# Fitting a minibinder to an IrrE-like domain

A tryptophan sits on a short helix of the target, among leucines and lysines and near a sheet bearing aromatic side chains. The target is a bacterial IrrE N-terminal-like domain-containing protein, and the design is a 65-residue minibinder that lays its first helix across this site.

Target sequence: MGISLSHARYEEIKQIIVDLFVKYDVSCVPVNGFELATKMGIKVIPYSAIPESKRWLLLKKSEDGFSVEKNIGEWYIYYNDKKDYGRINNTIMHEIGHIVLDHSEDSELAEKEVKFFAKYALVPPVLVHKLELDNPMDIADIFEVSFEAACYAYSYYKKWLQYGSSEYTKYELTLLDLFQGIS

Starting binder: MSEEEREASDAEVDRQLAQLLNGLAEAYARGEAQGIEIEDVVIVGMEEVDGKLIVRWKALEDLLQ

Predicted structure:
Amino acid sequence: MGISLSHARYEEIKQIIVDLFVKYDVSCVPVNGFELATKMGIKVIPYSAIPESKRWLLLKKSEDGFSVEKNIGEWYIYYNDKKDYGRINNTIMHEIGHIVLDHSEDSELAEKEVKFFAKYALVPPVLVHKLELDNPMDIADIFEVSFEAACYAYSYYKKWLQYGSSEYTKYELTLLDLFQGIS
Amino acid sequence: MSEEEREASDAEVDRQLAQLLNGLAEAYARGEAQGIEIEDVVIVGMEEVDGKLIVRWKALEDLLQ
Repeated sequence: MGISLSHARYEEIKQIIVDLFVKYDVSCVPVNGFELATKMGIKVIPYSAIPESKRWLLLKKSEDGFSVEKNIGEWYIYYNDKKDYGRINNTIMHEIGHIVLDHSEDSELAEKEVKFFAKYALVPPVLVHKLELDNPMDIADIFEVSFEAACYAYSYYKKWLQYGSSEYTKYELTLLDLFQGIS
Repeated sequence: MSEEEREASDAEVDRQLAQLLNGLAEAYARGEAQGIEIEDVVIVGMEEVDGKLIVRWKALEDLLQ
């Protein structure tokens, strides 16, 4: 018995992502979570910067990374910099998602929301279409995501082509305008 | 990570992480007071000296190469 997101909530999350990209001028592919976080004023701390005697605290909290709000609006993201780039980038985007979607506590619903947030933010299907990518390998190369994430993105893109409207949504037109300079 | 560290309670881990965060916030405040442009740097190392968390800064542009 799983929790599912409504269609309206998925649309809302996409709109939030596009608004975020406009606000901070995220206009290049691959989408760089580290760069976005710093533009948002979030302090990003690699695990390796922490004294070795205290790193176990971070690892016990999360193998990949986590975020903490010290004061209202004052965010820190810790991330495990021993992971490969695609995994680090996904972790940072995942934590940005928790911050932007205002998740105050762990829940199955919050985790579903942020997983979608990161996947859509890293590989929006309208950009896959614009770049005329037709297989997971090219998606992984261009968007600099893992092959697993690229396979998910390709499957999502195929559904987007099959079941999507013949016209772009407003947020998709905004993405196309924002990313108009990519080749 | 030791077996004892793996069995530490979530509350104790959170307490120690809060202490670490306070030290980091103080280090950022000291950096700003010394004229460091916080938006342009990343912490690349830290050590505890006389009960204070002393950090090493690196220019963000040097890390993004």

All structures and outcomes here are computed predictions about the interface, not measurements. Each round makes swaps in the baseline, the best binder so far, and only a variant that ranks higher replaces it.

## The binder's first helix and first strand

Problem 1. What follows from Q16I in the first helix and M46V in the first strand?

Solution. A large predicted loss, so the baseline stays. Binder Q16 rests on target L57, while M46 meets target A49, I50 and P51, with a backbone hydrogen bond to A49. The variant cannot be placed reliably. Valine may lack methionine's reach, though either swap could be responsible.

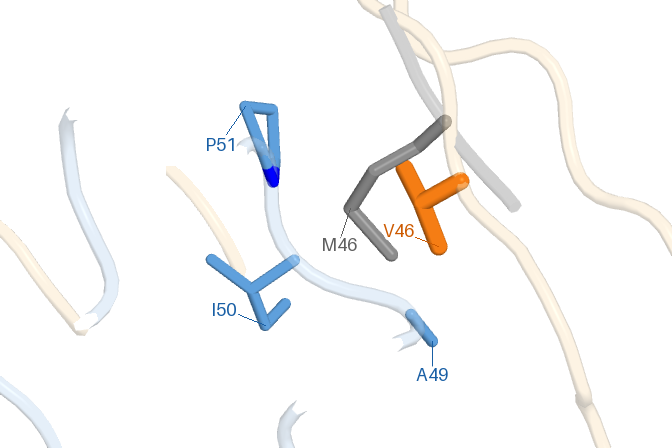
M46V beside target A49, I50 and P51, with the old side chain gray, the new one orange and target residues blue. Here and below, any dashes link polar atoms that lie close in one sampled model; the text counts only contacts that most of the models share.

Problem 2. How do the helix swaps L17S and Y28R fare?

Solution. They rank far lower and are dropped. Binder L17 lies against target L57 and K61, and Y28 against target K43, I45 and Y76. Small, polar serine and charged arginine both sacrifice nonpolar surface, which may be why no dependable complex emerges.

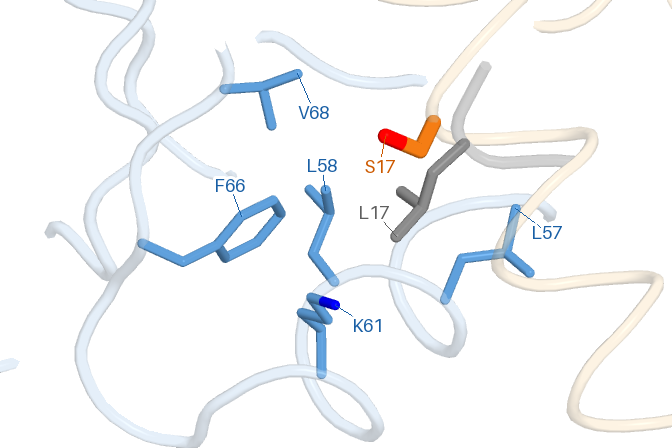
L17S, overlaid on the baseline pose, near target L57, K61 and F66.

Problem 3. What about L21W in the helix with E48V in the strand?

Solution. Predicted affinity falls sharply, and neither swap is kept. Binder L21 nestles among target V68, K70 and Y76, whereas E48 only grazes target K54. Tryptophan may be too bulky here, but its placement is uncertain.

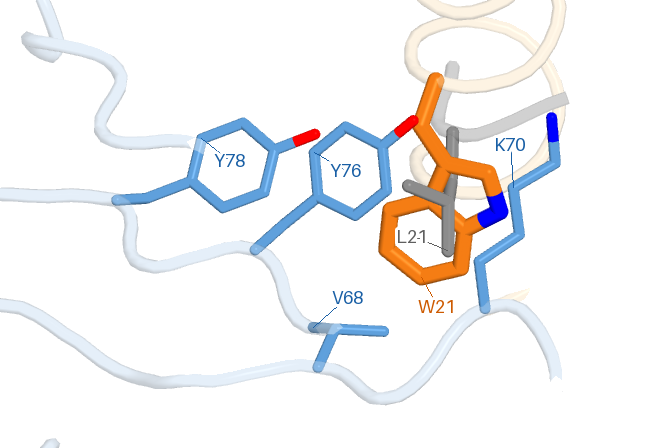
L21W among target V68, K70, Y76 and Y78.

Problem 4. Where does E5V in the helix with I43Q in the strand rank?

Solution. Far lower, leaving the baseline unchanged. Binder E5 has no lasting partner, and I43 only skims target I45, P46 and A49. Such light contacts do not explain why the variant finds no clear position.

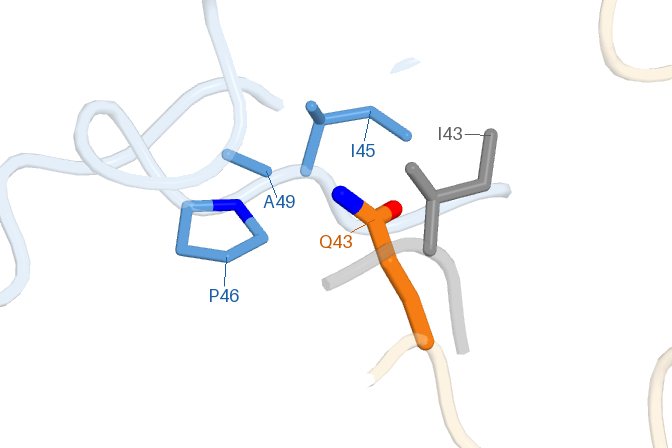
I43Q, superimposed on the baseline pose, near target I45, P46 and A49.

## Along the helix and into the loop

Problem 5. What do E3D and A29D, at opposite ends of the helix, do?

Solution. The design is much less likely to bind, by the model, and is discarded. Neither original residue steadily touches the target, and the variant's docking is uncertain, so the contacts offer no explanation.

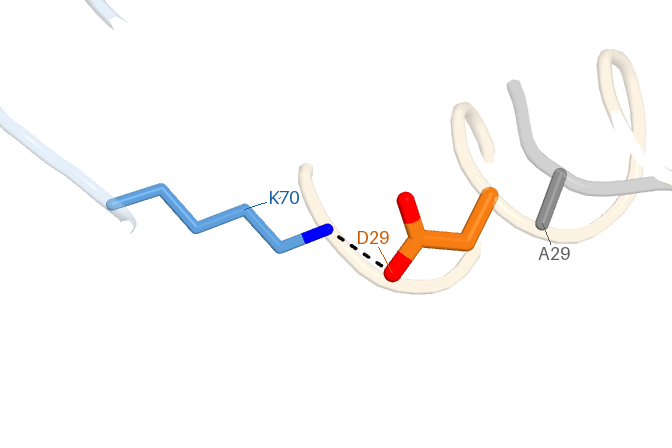
A29D beside target K70.

Problem 6. What happens with V13D in the helix and I38Q in the loop?

Solution. The predicted loss is large, and both are dropped. Binder V13 sits against target W56, L57 and K60, while I38 brushes target K43. No reliable arrangement is found, perhaps because burying aspartate's charge against a ring and a leucine is costly.

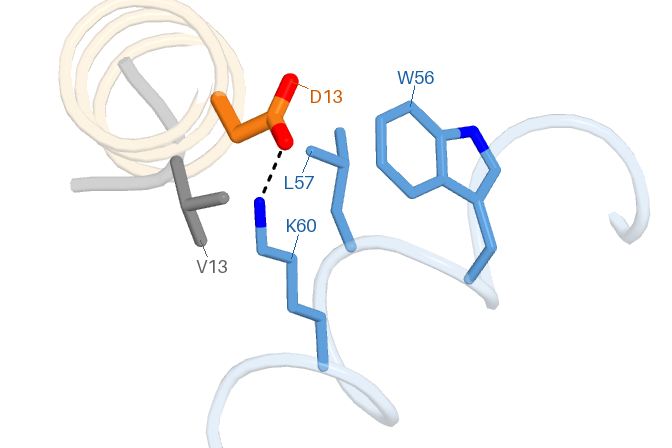
V13D with target W56, L57 and K60.

Problem 7. How does the helix take two tyrosines, E5Y and Q16Y?

Solution. It ranks far lower, so the baseline holds. Of the two original residues, only Q16 has a steady partner, target L57. A rigid ring might crowd that contact, though the modelled complex is too uncertain to tell.

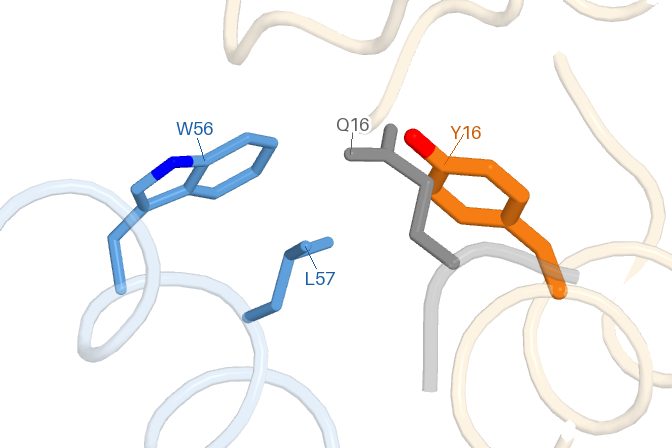
Q16Y near target W56 and L57.

Problem 8. What comes of L21V and L24K, one helical turn apart?

Solution. Predicted affinity falls steeply, and the pair is set aside. Binder L21 contacts target V68, K70 and Y76, and L24 leans on target Y78. Shortening one and charging the other plausibly spoils a hydrophobic patch, leaving no convincing fit.

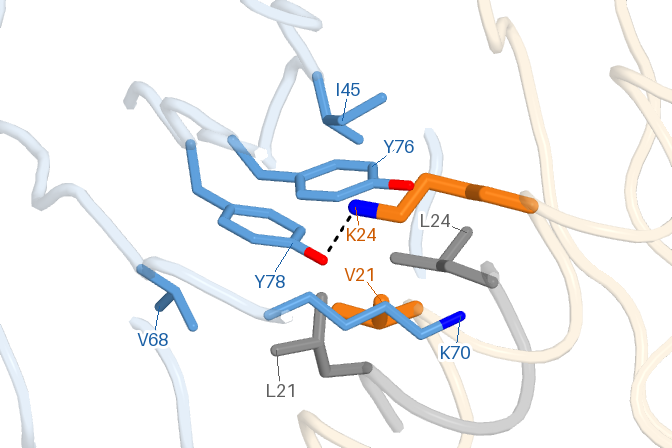
L21V and L24K with target I45, V68, K70, Y76 and Y78.

Problem 9. Does E5F in the helix with I38M in the loop move the ranking?

Solution. It ranks far lower and is not kept. The variant has no trustworthy placement, which is hard to explain from binder E5's lack of steady contact or I38's faint touch on target K43.

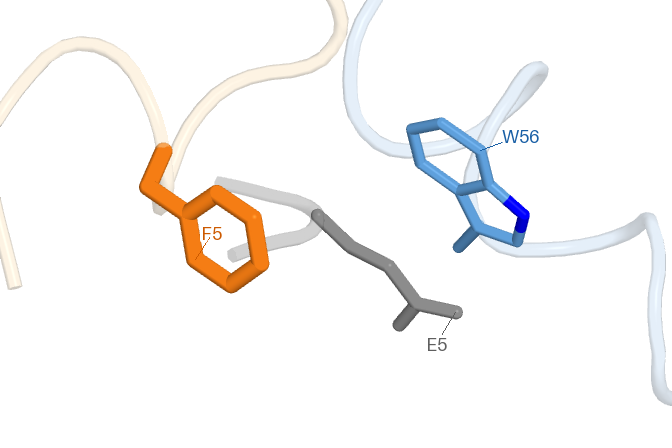
E5F, laid over the baseline pose, near target W56.

Problem 10. And I38V in the loop with L53M in the second strand?

Solution. This is a predicted gain and becomes the baseline. Binder V38, one carbon smaller, grazes target K43 as isoleucine does, and position 53 has no steady contact before or after. The contacts reveal neither the cause nor which swap matters.

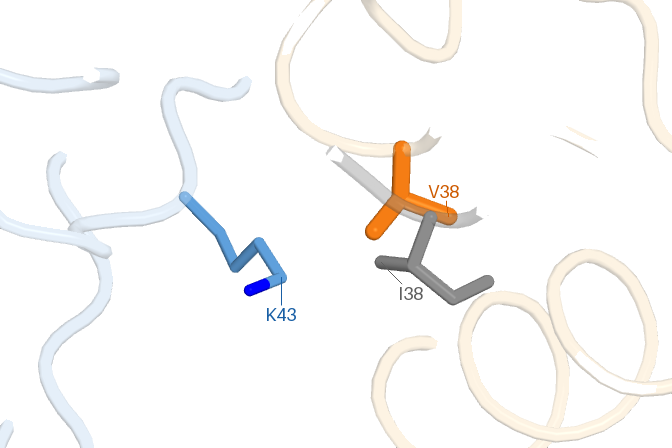
I38V beside target K43.

## The helix face and its flanks

Problem 11. What is the effect of V13T and R30E, both in the first helix?

Solution. Predicted affinity rises, and both are carried forward. Threonine resembles valine in shape but carries a hydroxyl, and binder T13 keeps target W56 and K60 while releasing L57. Position 30 still has no steady partner.

The binder also shifts. Its D10 gains a salt bridge to target K60, its L20 reaches K54, and its L21 meets F66. Meanwhile its E5 and A8 lose what contact they had with target W56, and its D14 loses a salt bridge to K61. The new seating may explain the gain, but neither swap can be credited alone.

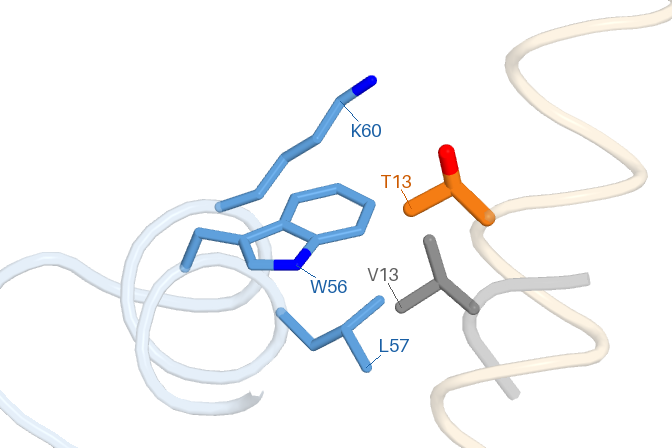
V13T with target W56, L57 and K60.

Problem 12. How do L20Y and Y28W compare with this baseline?

Solution. They bring a large predicted loss and are dropped. Binder L20 now lies against target K54 and L57, and Y28 against target I45 and Y76. Both swaps add bulk, and crowding could explain the lack of a clear fit.

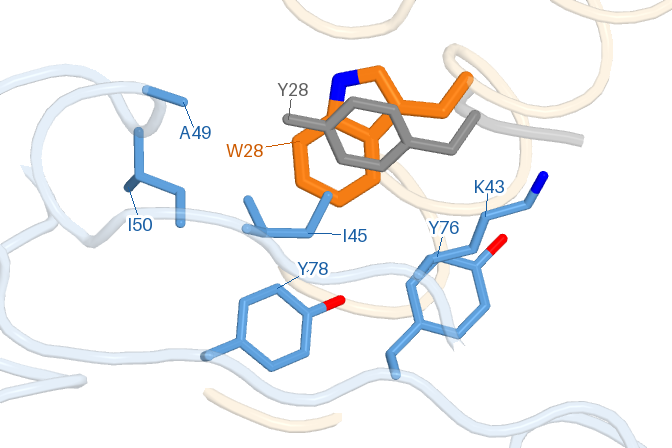
Y28W near target K43, I45, Y76 and Y78.

Problem 13. What if T13E accompanies L21W?

Solution. By the model, binding is far less likely, so the baseline stands. Binder T13 touches target W56 and K60, and L21 touches target F66 and Y78. The variant does not dock reliably, echoing earlier rounds with an acid at 13 or tryptophan at 21.

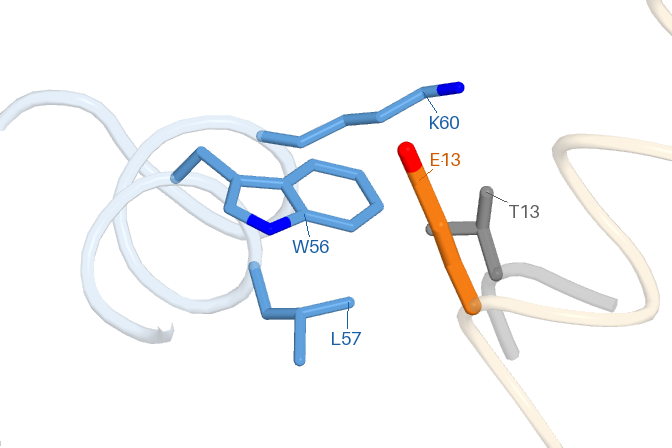
T13E, overlaid on the baseline pose, with target W56, L57 and K60.

Problem 14. What do the hydrophobic swaps L21F and L24M yield?

Solution. A steep fall in predicted affinity, and the leucines stay. Binder L21 and L24 share target Y78 and also meet F66 and I50, respectively. The variant has no well-defined position, suggesting that shape matters here as well as hydrophobicity.

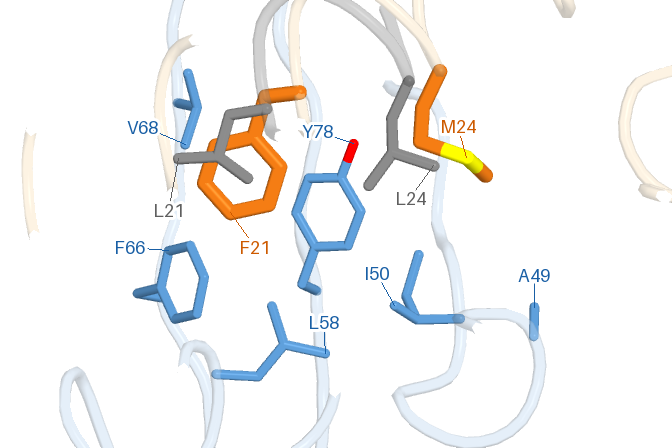
L21F and L24M among target I50, L58, F66, V68 and Y78.

Problem 15. Where do D10Y and Q16V leave the design?

Solution. It ranks far lower, and neither is retained. Tyrosine cannot reproduce binder D10's salt bridge to target K60. Valine is shorter and less suited to a helix than Q16, which rests on target L57. Either might account for the uncertain docking.

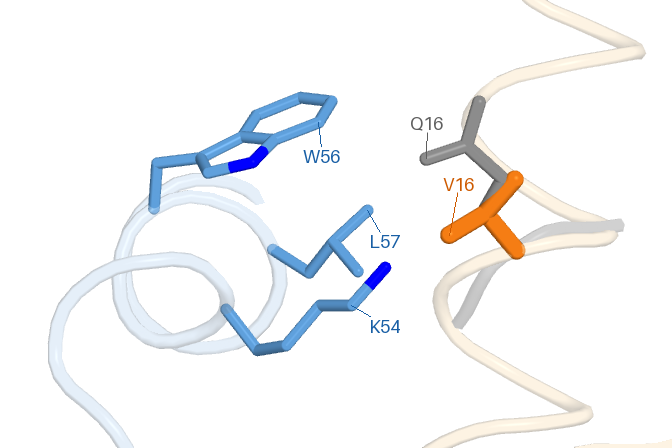
Q16V, superimposed on the baseline pose, near target K54, W56 and L57.

Problem 16. What results from the reversal T13V with I43M in the strand?

Solution. A large predicted loss, so the baseline is unchanged. Binder T13 contacts target W56 and K60, and I43 now sits against target P51. The variant cannot be placed with confidence. Valine at 13 is tolerated in earlier baselines, so the cause may be methionine or the altered context.

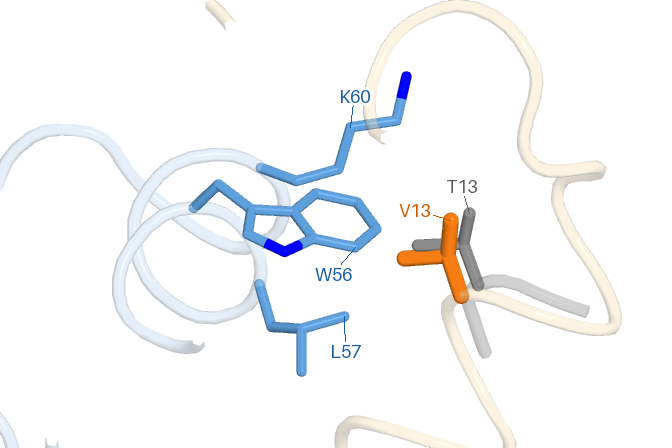
T13V with target W56, L57 and K60.

Problem 17. How do the helix swaps R6K and N22D fare?

Solution. The design ranks higher and becomes the baseline. Position 6 has no steady contact either way. Binder N22 only brushes target K70, whereas negatively charged D22 forms a salt bridge with it. That pairing is the likely reason, although the swaps are not tested separately.

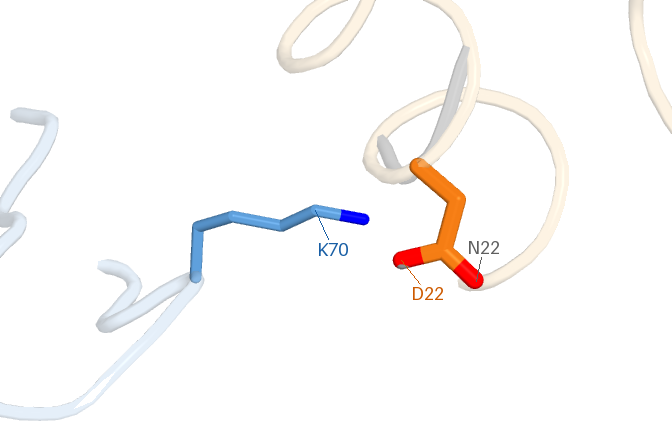
N22D beside target K70.

## The whole interface

The best design overall comes from round 17. It carries R6K, V13T, N22D, R30E, I38V and L53M, ranks far higher than the start, and has a confidently predicted interface.

Final binder: MSEEEKEASDAETDRQLAQLLDGLAEAYAEGEAQGIEVEDVVIVGMEEVDGKMIVRWKALEDLLQ

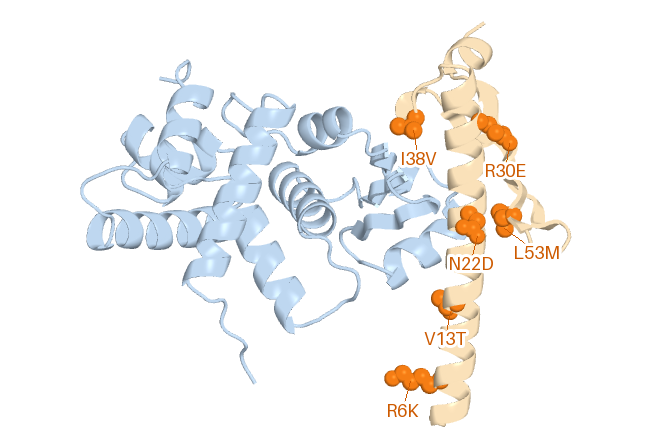
The final complex, with the target pale blue, the binder pale orange and side chains that differ from the start as orange spheres.

The predictions favor a helix with a leucine-rich face. Binder L17 and L20 cover target L57 and nearby lysines, while binder L21 and L24 cover target F66, Y78 and I50. At one end, the binder's compact T13 meets target W56, and its Q16 meets L57. At the other, its small A25 makes a backbone hydrogen bond to target Y76, and its aromatic Y28 lies against I45 and Y76. The binder's nonpolar V38 rests on target K43, and its I43 and M46 on P51.

Around this core, the favored design pairs acids with lysines: binder D10, D22 and E32 with target K60, K70 and K43, respectively.

The predictions disfavor variants that replace the leucines, even with other hydrophobic residues, put an acid at 13, or exchange D10, Q16, Y28, I43 or M46. Because every swap comes with a partner, these cautions apply most firmly to the combinations tried.